# Optimizing a nanobody against a head-tail adaptor protein, edit by edit

The target was the head-tail adaptor protein from *Paremcibacter congregatus*.

Target sequence: MTRALHEKIICQKPVLLASGAGEQHDSWEDIAEVWAAATRVSDRPETEARQTRFTTSYRLLMRHQDILEETRRILWRGKIYQVTGMGQPNARGQMLEIMVREELPA

Starting nanobody (the binder), with both chains numbered sequentially from their first residue: QVQLQESGGGLVQPGGSLRLSCAASGTTISIRTMGWYRQAPGKERELVASITSSGSTYYAESVEGRFTISRDNVKNTLYLQMNSLKPEDTAMYYCRDLNSNSWGQGTQVTVSS

Here is the predicted structure of the unmutated complex.
Amino acid sequence: MTRALHEKIICQKPVLLASGAGEQHDSWEDIAEVWAAATRVSDRPETEARQTRFTTSYRLLMRHQDILEETRRILWRGKIYQVTGMGQPNARGQMLEIMVREELPA
Amino acid sequence: QVQLQESGGGLVQPGGSLRLSCAASGTTISIRTMGWYRQAPGKERELVASITSSGSTYYAESVEGRFTISRDNVKNTLYLQMNSLKPEDTAMYYCRDLNSNSWGQGTQVTVSS
Repeated sequence: MTRALHEKIICQKPVLLASGAGEQHDSWEDIAEVWAAATRVSDRPETEARQTRFTTSYRLLMRHQDILEETRRILWRGKIYQVTGMGQPNARGQMLEIMVREELPA
Repeated sequence: QVQLQESGGGLVQPGGSLRLSCAASGTTISIRTMGWYRQAPGKERELVASITSSGSTYYAESVEGRFTISRDNVKNTLYLQMNSLKPEDTAMYYCRDLNSNSWGQGTQVTVSS
């Protein structure tokens, strides 16, 4: 069965400042724009600041590229996702799986 | 330093139209993912529309078909054309550069009879 749609995502890594002694800033560099298959993972309640909020998690499956292993944030459909895990779903290493969770606006 | 300045907000009747502008400096919006967000009183900031460097667009379901995001790369300016406005669209609207996590100060849109 052919999947209905492939999702276009932007993979990002943190920007490291030359003048900072290795400290990261809240800025991000695009690594690549790639096609991925997205599978929704169950929502979990988030109880911070005395308010319960739901975040959405996904498994993103894409063709492996070495540079994508540096991914720490993903932009998708105008939303920001934090990387929560990464793996290779098969023994040949042709595919990369990135687990992500939606970053809620402050 | 990224600076974003929104304009074009105001008071409008239901069914009316507004065009928001976001003038950018310290960034080149043609190679960034840019977005419009809004925040109504007592609510969290939500994405309204976004546009990537390749020109791909995304719209929140509540505005799809009524709002259009665009940009003018010569003027380095992001736009939001808002048509068929509803009272539910009343909010402060913010421009965002998603790469630098920079926000504008916002422009108020009020839809009221």

Every structure and outcome below was computed by a model that judges interfaces; nothing was measured in a laboratory.

## Trial 1: p.Tyr58Phe + p.Asn101Phe

Computed binding went down, so neither edit was kept. In the binder's second CDR loop (CDR2), Tyr58 had lain against the target's Arg77. In CDR3, Asn101 had hydrogen-bonded to the target's Asp26. With both residues changed to Phe, the model gave no trustworthy placement. Phe cannot form a side-chain hydrogen bond, which probably hurt beside Asp26.

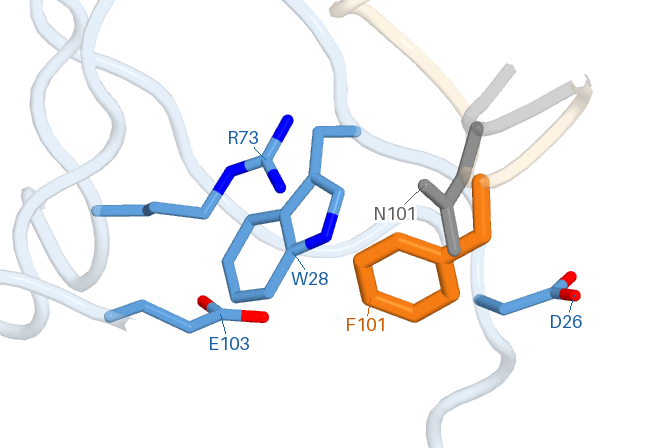
Binder edit p.Asn101Phe, with the old side chain in gray, the new one in orange and target residues, including Asp26 and Arg73, in blue. Here and below, any dashes link polar atoms that lie close in one sampled model; the description keeps to bonds found in a majority of the models.

## Trial 2: p.Thr28Ile + p.Leu98Val + p.Asn101Gly

Predicted affinity rose, and all three edits passed into the working design. In CDR3, Val98 kept its predecessor's backbone hydrogen bond to the target's Arg73 and its contact with Leu75, and it also reached Ile80. Gly101 gave up the hydrogen bond to Asp26. Residue 28, in CDR1, had no steady target contact before or after. Elsewhere, Tyr58 gained contact with Gly78, while Tyr37 lost a hydrogen bond to that residue's backbone. These mixed changes do not show which edit helped.

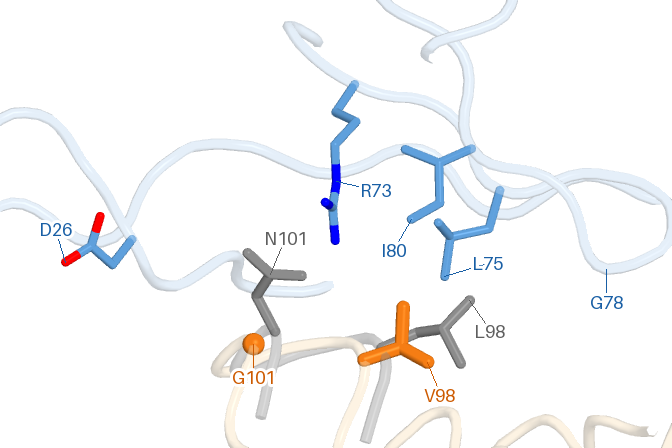
Binder edits p.Leu98Val and p.Asn101Gly near target residues Asp26, Arg73, Leu75, Gly78 and Ile80.

## Trial 3: p.Arg96Ala + p.Asn99Phe

This pair was expected to reduce affinity sharply, and the working design stood. Both positions are in CDR3. Arg96 had only grazed the target's Ile80, whereas Asn99 had hydrogen-bonded to Asp30 and to the backbone of Trp28. The model found no reliable pose for the edited binder. The likeliest reason is that Phe99 could not replace the polar side chain of Asn.

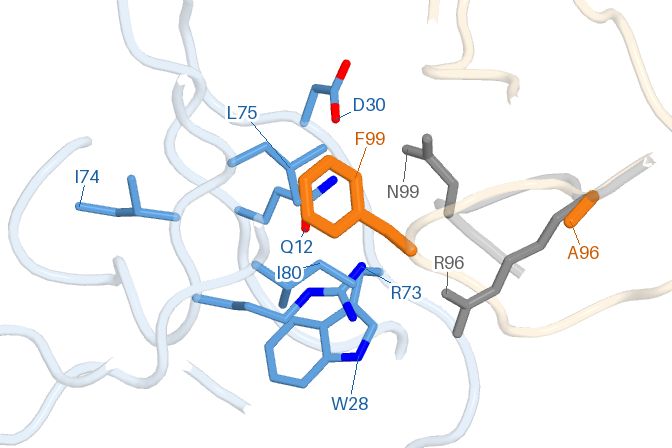
Binder edits p.Asn99Phe and p.Arg96Ala, laid onto the earlier design's pose, near target residues including Trp28, Asp30 and Ile80.

## Trial 4: p.Ser50Gly + p.Ser54Ala + p.Ser56Pro

Computed binding fell a long way, and the three CDR2 edits were dropped. Ser54 had been the main contributor, with a hydrogen bond to the target's Glu33. Ser50 had made slight contact with Gly78, and Ser56 with Lys8 and Glu33. No dependable pose came back. Ala54 has no hydroxyl group to bond with Glu33, which may account for part of the loss.

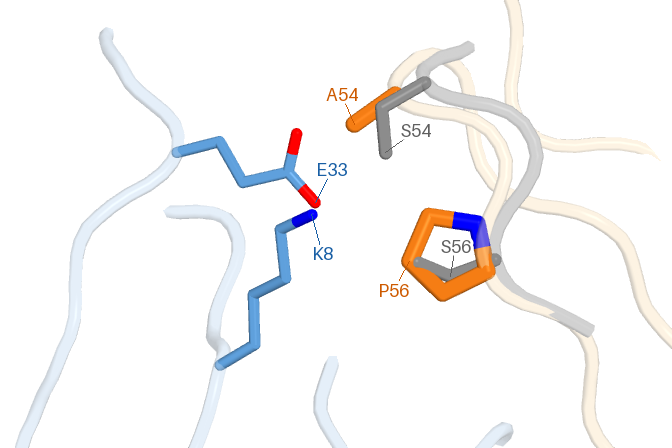
Binder edits p.Ser54Ala and p.Ser56Pro, laid onto the earlier design's pose, beside target residues Lys8 and Glu33.

## Trial 5: p.Ile31Thr + p.Thr33Tyr

Here predicted affinity went up, and both CDR1 edits joined the working design. Thr33 had touched only the target's Leu75. Tyr33 spread across Ile10, Leu75 and Gly78, and its side chain hydrogen-bonded to the backbone of Arg77 and Gly78. Residue 31 stayed at the edge of Asp30. The binder also shifted: Thr52 gained a hydrogen bond to Glu33, while residues 98 and 99 lost backbone hydrogen bonds. Tyr33's larger, partly polar ring probably suited this mixed surface.

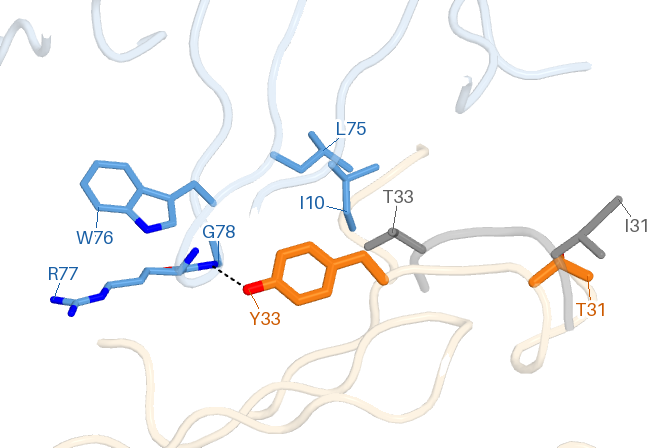
Binder edits p.Thr33Tyr and p.Ile31Thr near target residues Ile10, Leu75, Trp76, Arg77 and Gly78.

## Trial 6: p.Tyr33Thr + p.Val98Leu

Computed binding was essentially unchanged, so the working design kept Tyr33 and Val98. Thr33 retained only the contact with the target's Leu75. Leu98 touched Leu75 and Ile80 and regained a backbone hydrogen bond to Arg73, and Asn99 recovered its bonds to Trp28. Against that, Thr52 lost its hydrogen bond to Glu33. Gains and losses seem to have offset each other.

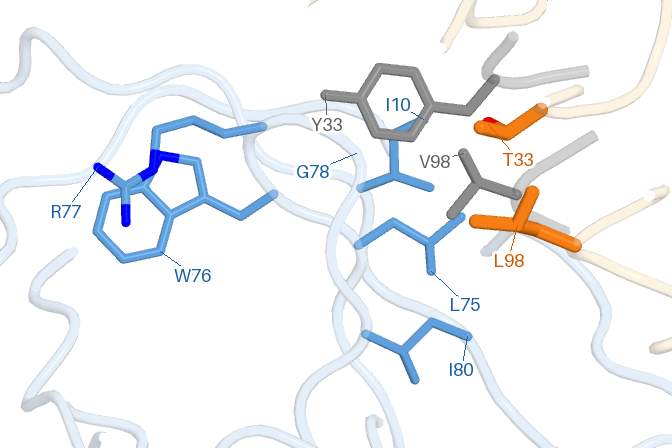
Binder edits p.Tyr33Thr and p.Val98Leu near target residues including Ile10, Leu75, Gly78 and Ile80.

## Trial 7: p.Ser53Arg + p.Ser100Ala

A large drop in predicted affinity followed, and neither edit was kept. In CDR2, Ser53 had just brushed the target's Glu33, while Arg53 formed a salt bridge with Asp30. In CDR3, residue 100 stayed at the margin near Asp26. The pose moved, however, and the hydrogen bonds from Tyr33 to the backbone of Arg77 and from Thr52 to Glu33 disappeared. The new salt bridge apparently did not repay those losses.

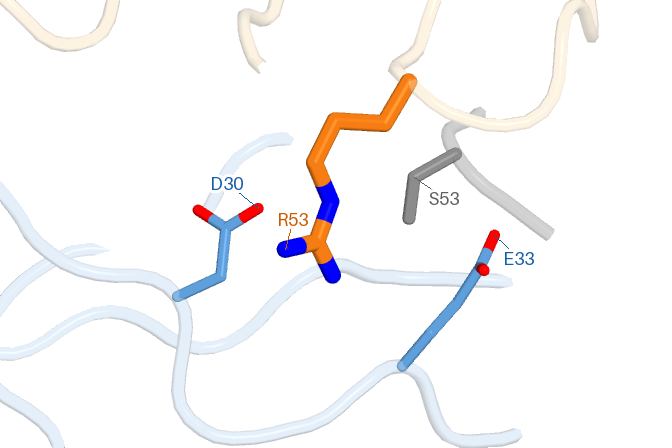
Binder edit p.Ser53Arg beside target residues Asp30 and Glu33.

## Trial 8: p.Arg32Lys + p.Ser54Arg

The outcome was again much worse, and the working design was unchanged. Arg32, in CDR1, had formed a salt bridge with the target's Asp26. Ser54, in CDR2, had hydrogen-bonded to Glu33 through both backbone and side chain. The edited pair had no trustworthy pose. Both new side chains are positively charged and faced acidic residues, so charge alone does not explain the result.

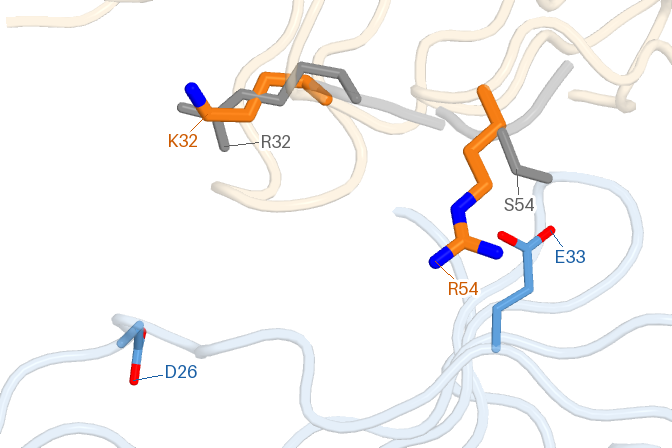
Binder edits p.Ser54Arg and p.Arg32Lys beside target residues Asp26 and Glu33.

## Trial 9: p.Tyr33Phe + p.Val98Glu

These edits were expected to reduce affinity greatly, and both were set aside. Tyr33 had combined broad contact with hydrogen bonds to the backbone of the target's Arg77 and Gly78. Val98 had nestled against Leu75, Gly78 and Ile80. The model could not place the new version with confidence. A charged Glu98 was probably a poor match for those nonpolar neighbors.

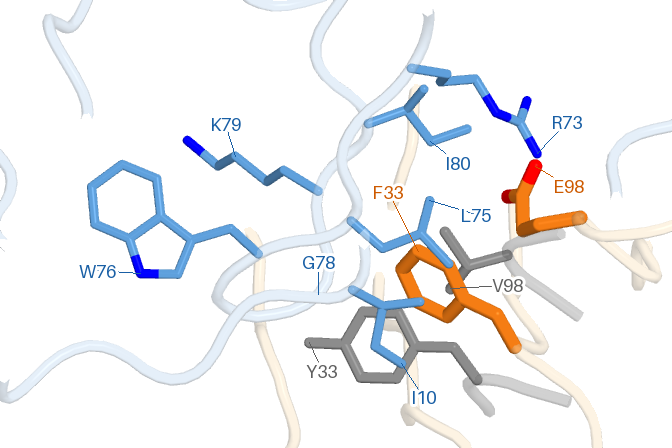
Binder edits p.Tyr33Phe and p.Val98Glu near target residues including Ile10, Leu75, Gly78 and Ile80.

## Trial 10: p.Ser54Asp + p.Val98Ala + p.Ser100Tyr

Computed binding dropped steeply, and none of the three was carried forward. Before the change, Ser54 had bonded to the target's Glu33, Val98 had covered Leu75, Gly78 and Ile80, and Ser100 had sat loosely by Asp26. Afterward no pose could be relied on. Asp54 would have brought a negative charge toward Glu33, a likely source of repulsion.

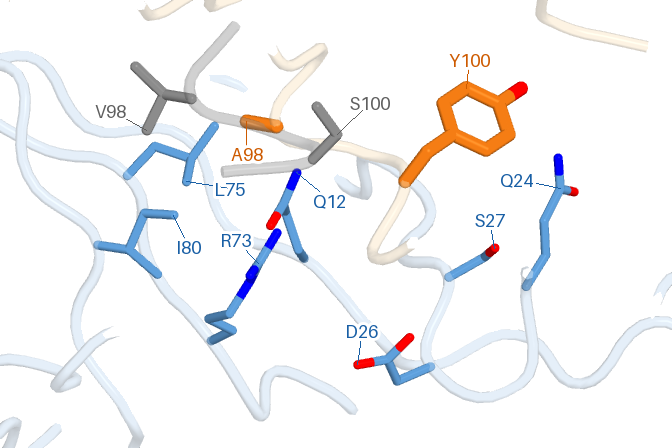
Binder edits p.Val98Ala and p.Ser100Tyr near target residues including Asp26, Arg73, Leu75 and Ile80.

## Trial 11: p.Arg32Asp + p.Ser100Lys

Predicted affinity fell, though less severely than in the previous trial, and the working design stayed. Asp32 had no steady target contact, so the salt bridge from Arg32 to the target's Asp26 was gone. Lys100 made only light contact with Asp26 and Ser27. Tyr33 and Tyr37 each lost a backbone-directed hydrogen bond, although Glu44 gained a salt bridge with Arg53. Placing an acid near Asp26 probably replaced attraction with repulsion.

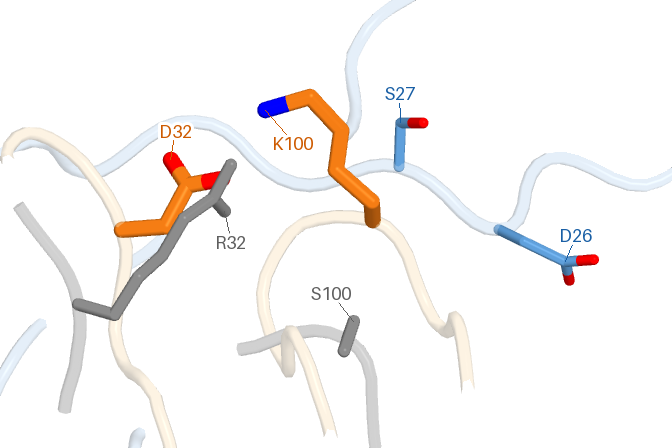
Binder edits p.Ser100Lys and p.Arg32Asp beside target residues Asp26 and Ser27.

## Trial 12: p.Tyr33Phe + p.Ser53Thr + p.Tyr58Gly

The combination did far worse, and no edit was kept. Tyr33 had supplied wide contact and hydrogen bonds at the target's Arg77 and Gly78, Ser53 had skimmed Glu33, and Tyr58 had rested on Arg77. The model offered no firm pose for the replacements. Gly58 has no side chain with which to cover Arg77, which may have contributed.

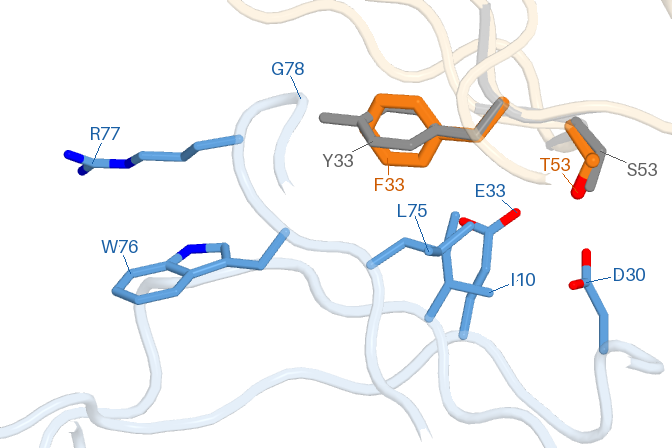
Binder edits p.Tyr33Phe and p.Ser53Thr, laid onto the earlier design's pose, near target residues including Ile10, Glu33, Leu75 and Gly78.

## Trial 13: p.Tyr58Asp + p.Asn99Met

Computed binding went down markedly, leaving the working design as it was. Asp58 made only marginal contact with the target's Arg77. Met99 lay against Asp26, without the hydrogen bonds Asn99 had made to Asp30 and, through its backbone, to Arg73. The pose shifted, and Thr52 lost its contacts with Glu33. Nonpolar Met was probably a weak substitute for Asn beside Asp30.

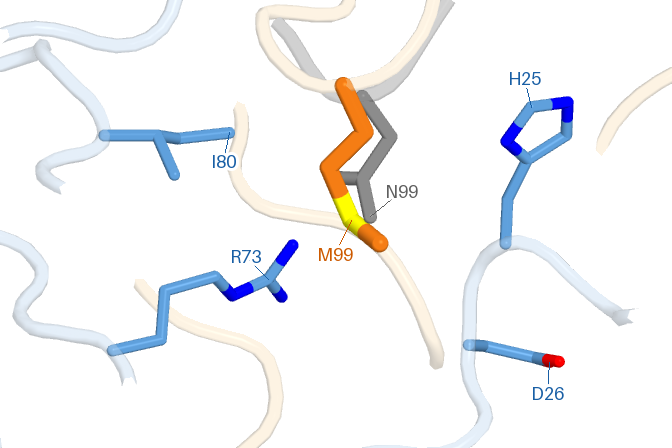
Binder edit p.Asn99Met, with the old binder laid onto the new pose, near target residues His25, Asp26, Arg73 and Ile80.

## Trial 14: p.Ser30Arg + p.Ser53Ala

This pair was expected to enhance affinity, and both edits entered the working design. Arg30, in CDR1, made no steady target contact, just like the Ser before it. In CDR2, Ala53 gained a hydrogen bond to the target's Glu33 through its backbone, not its side chain. That bond may have helped, but the contacts cannot divide the credit between the two edits.

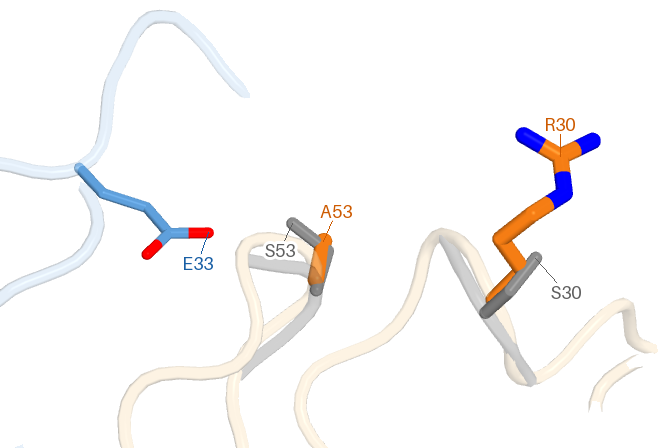
Binder edits p.Ser53Ala and p.Ser30Arg near target residue Glu33.

## Trial 15: p.Tyr33Val + p.Tyr58Asp + p.Val98Thr

Predicted affinity fell heavily, and all three edits were discarded. Tyr33 had been bonded to the backbone of the target's Arg77 and Gly78, Tyr58 had covered Arg77, and Val98 had met Leu75 and Gly78. None of the replacements could be placed reliably. Val33 is smaller than Tyr and cannot make its side-chain hydrogen bonds, a probable handicap.

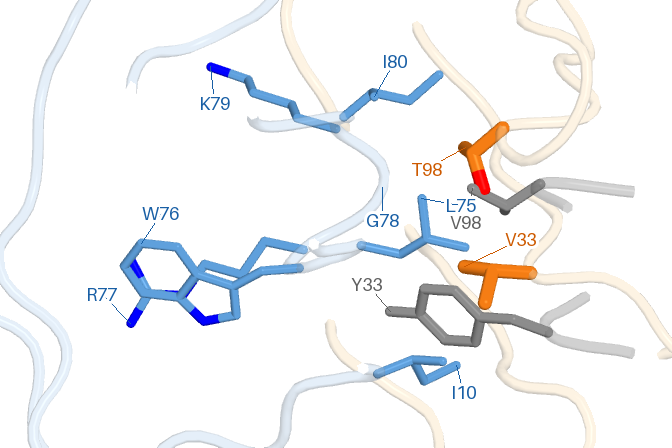
Binder edits p.Tyr33Val and p.Val98Thr near target residues including Ile10, Leu75, Arg77 and Gly78.

## Trial 16: p.Ser56Tyr + p.Arg96Tyr

Computed binding was much lower, so Ser56 and Arg96 remained. Tyr56, in CDR2, kept contact with the target's Lys8 and added Trp35. In CDR3, Tyr96 only skirted Gly78 and Ile80, losing the hydrogen bond Arg96 had made to Gly78's backbone. Residues 53 and 54 also lost their backbone hydrogen bonds to Glu33. The extra aromatic contact evidently did not compensate.

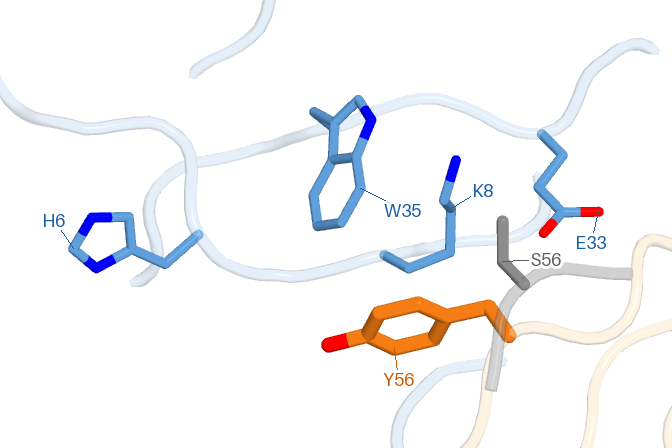
Binder edit p.Ser56Tyr near target residues His6, Lys8, Glu33 and Trp35.

## The final design

The best design overall was the one reached in trial 14. It carried p.Thr28Ile, p.Ser30Arg, p.Ile31Thr, p.Thr33Tyr, p.Ser53Ala, p.Leu98Val and p.Asn101Gly. Its predicted affinity was far above the start's, with moderate confidence in the modelled interface.

Final nanobody: QVQLQESGGGLVQPGGSLRLSCAASGTIIRTRYMGWYRQAPGKERELVASITASGSTYYAESVEGRFTISRDNVKNTLYLQMNSLKPEDTAMYYCRDVNSGSWGQGTQVTVSS

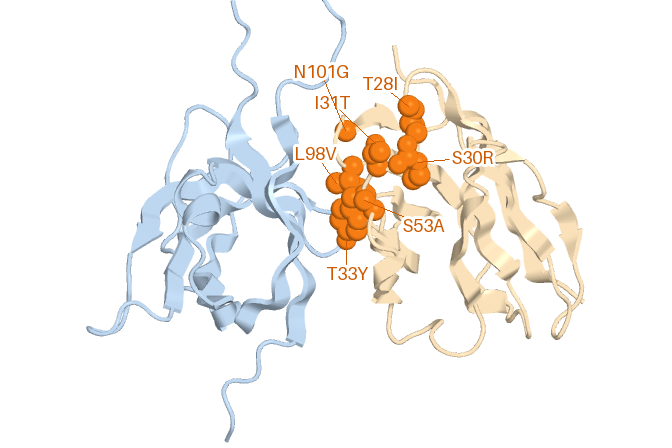
The whole final complex, with the target in pale blue, the binder in pale orange and the side chains that differ from the start as orange spheres.

## What this target wants from a binder

Every trial changed at least two residues, so these lessons are what the predictions favor, not proof about single edits.

The center of the interface, around the target's Leu75 and Gly78, favored a mid-sized aliphatic residue at binder position 98. Val and Leu both served, while sets containing Ala, Thr or Glu did badly. At position 33, Tyr gave the broadest contact, but Thr paired with Leu98 scored about as well. Sets with Phe or Val there failed, so a hydroxyl-bearing side chain is the safer choice.

Around the edge, polar partners mattered. The predictions favored keeping Ser54 facing Glu33, Asn99 facing Asp30, Arg32 facing Asp26 and Arg96 at Gly78's backbone. Tyr58 was best left covering Arg77. Position 53 favored small Ala, and Arg or Thr came only in losing sets. Position 101 tolerated Gly despite the lost hydrogen bond, whereas Phe appeared in a losing pair.

Things to avoid are acidic side chains near Asp26 or Glu33, charge against the Leu75 patch, and new contacts bought by shifting the pose. A fresh salt bridge or aromatic contact did not rescue a design that lost its established hydrogen bonds.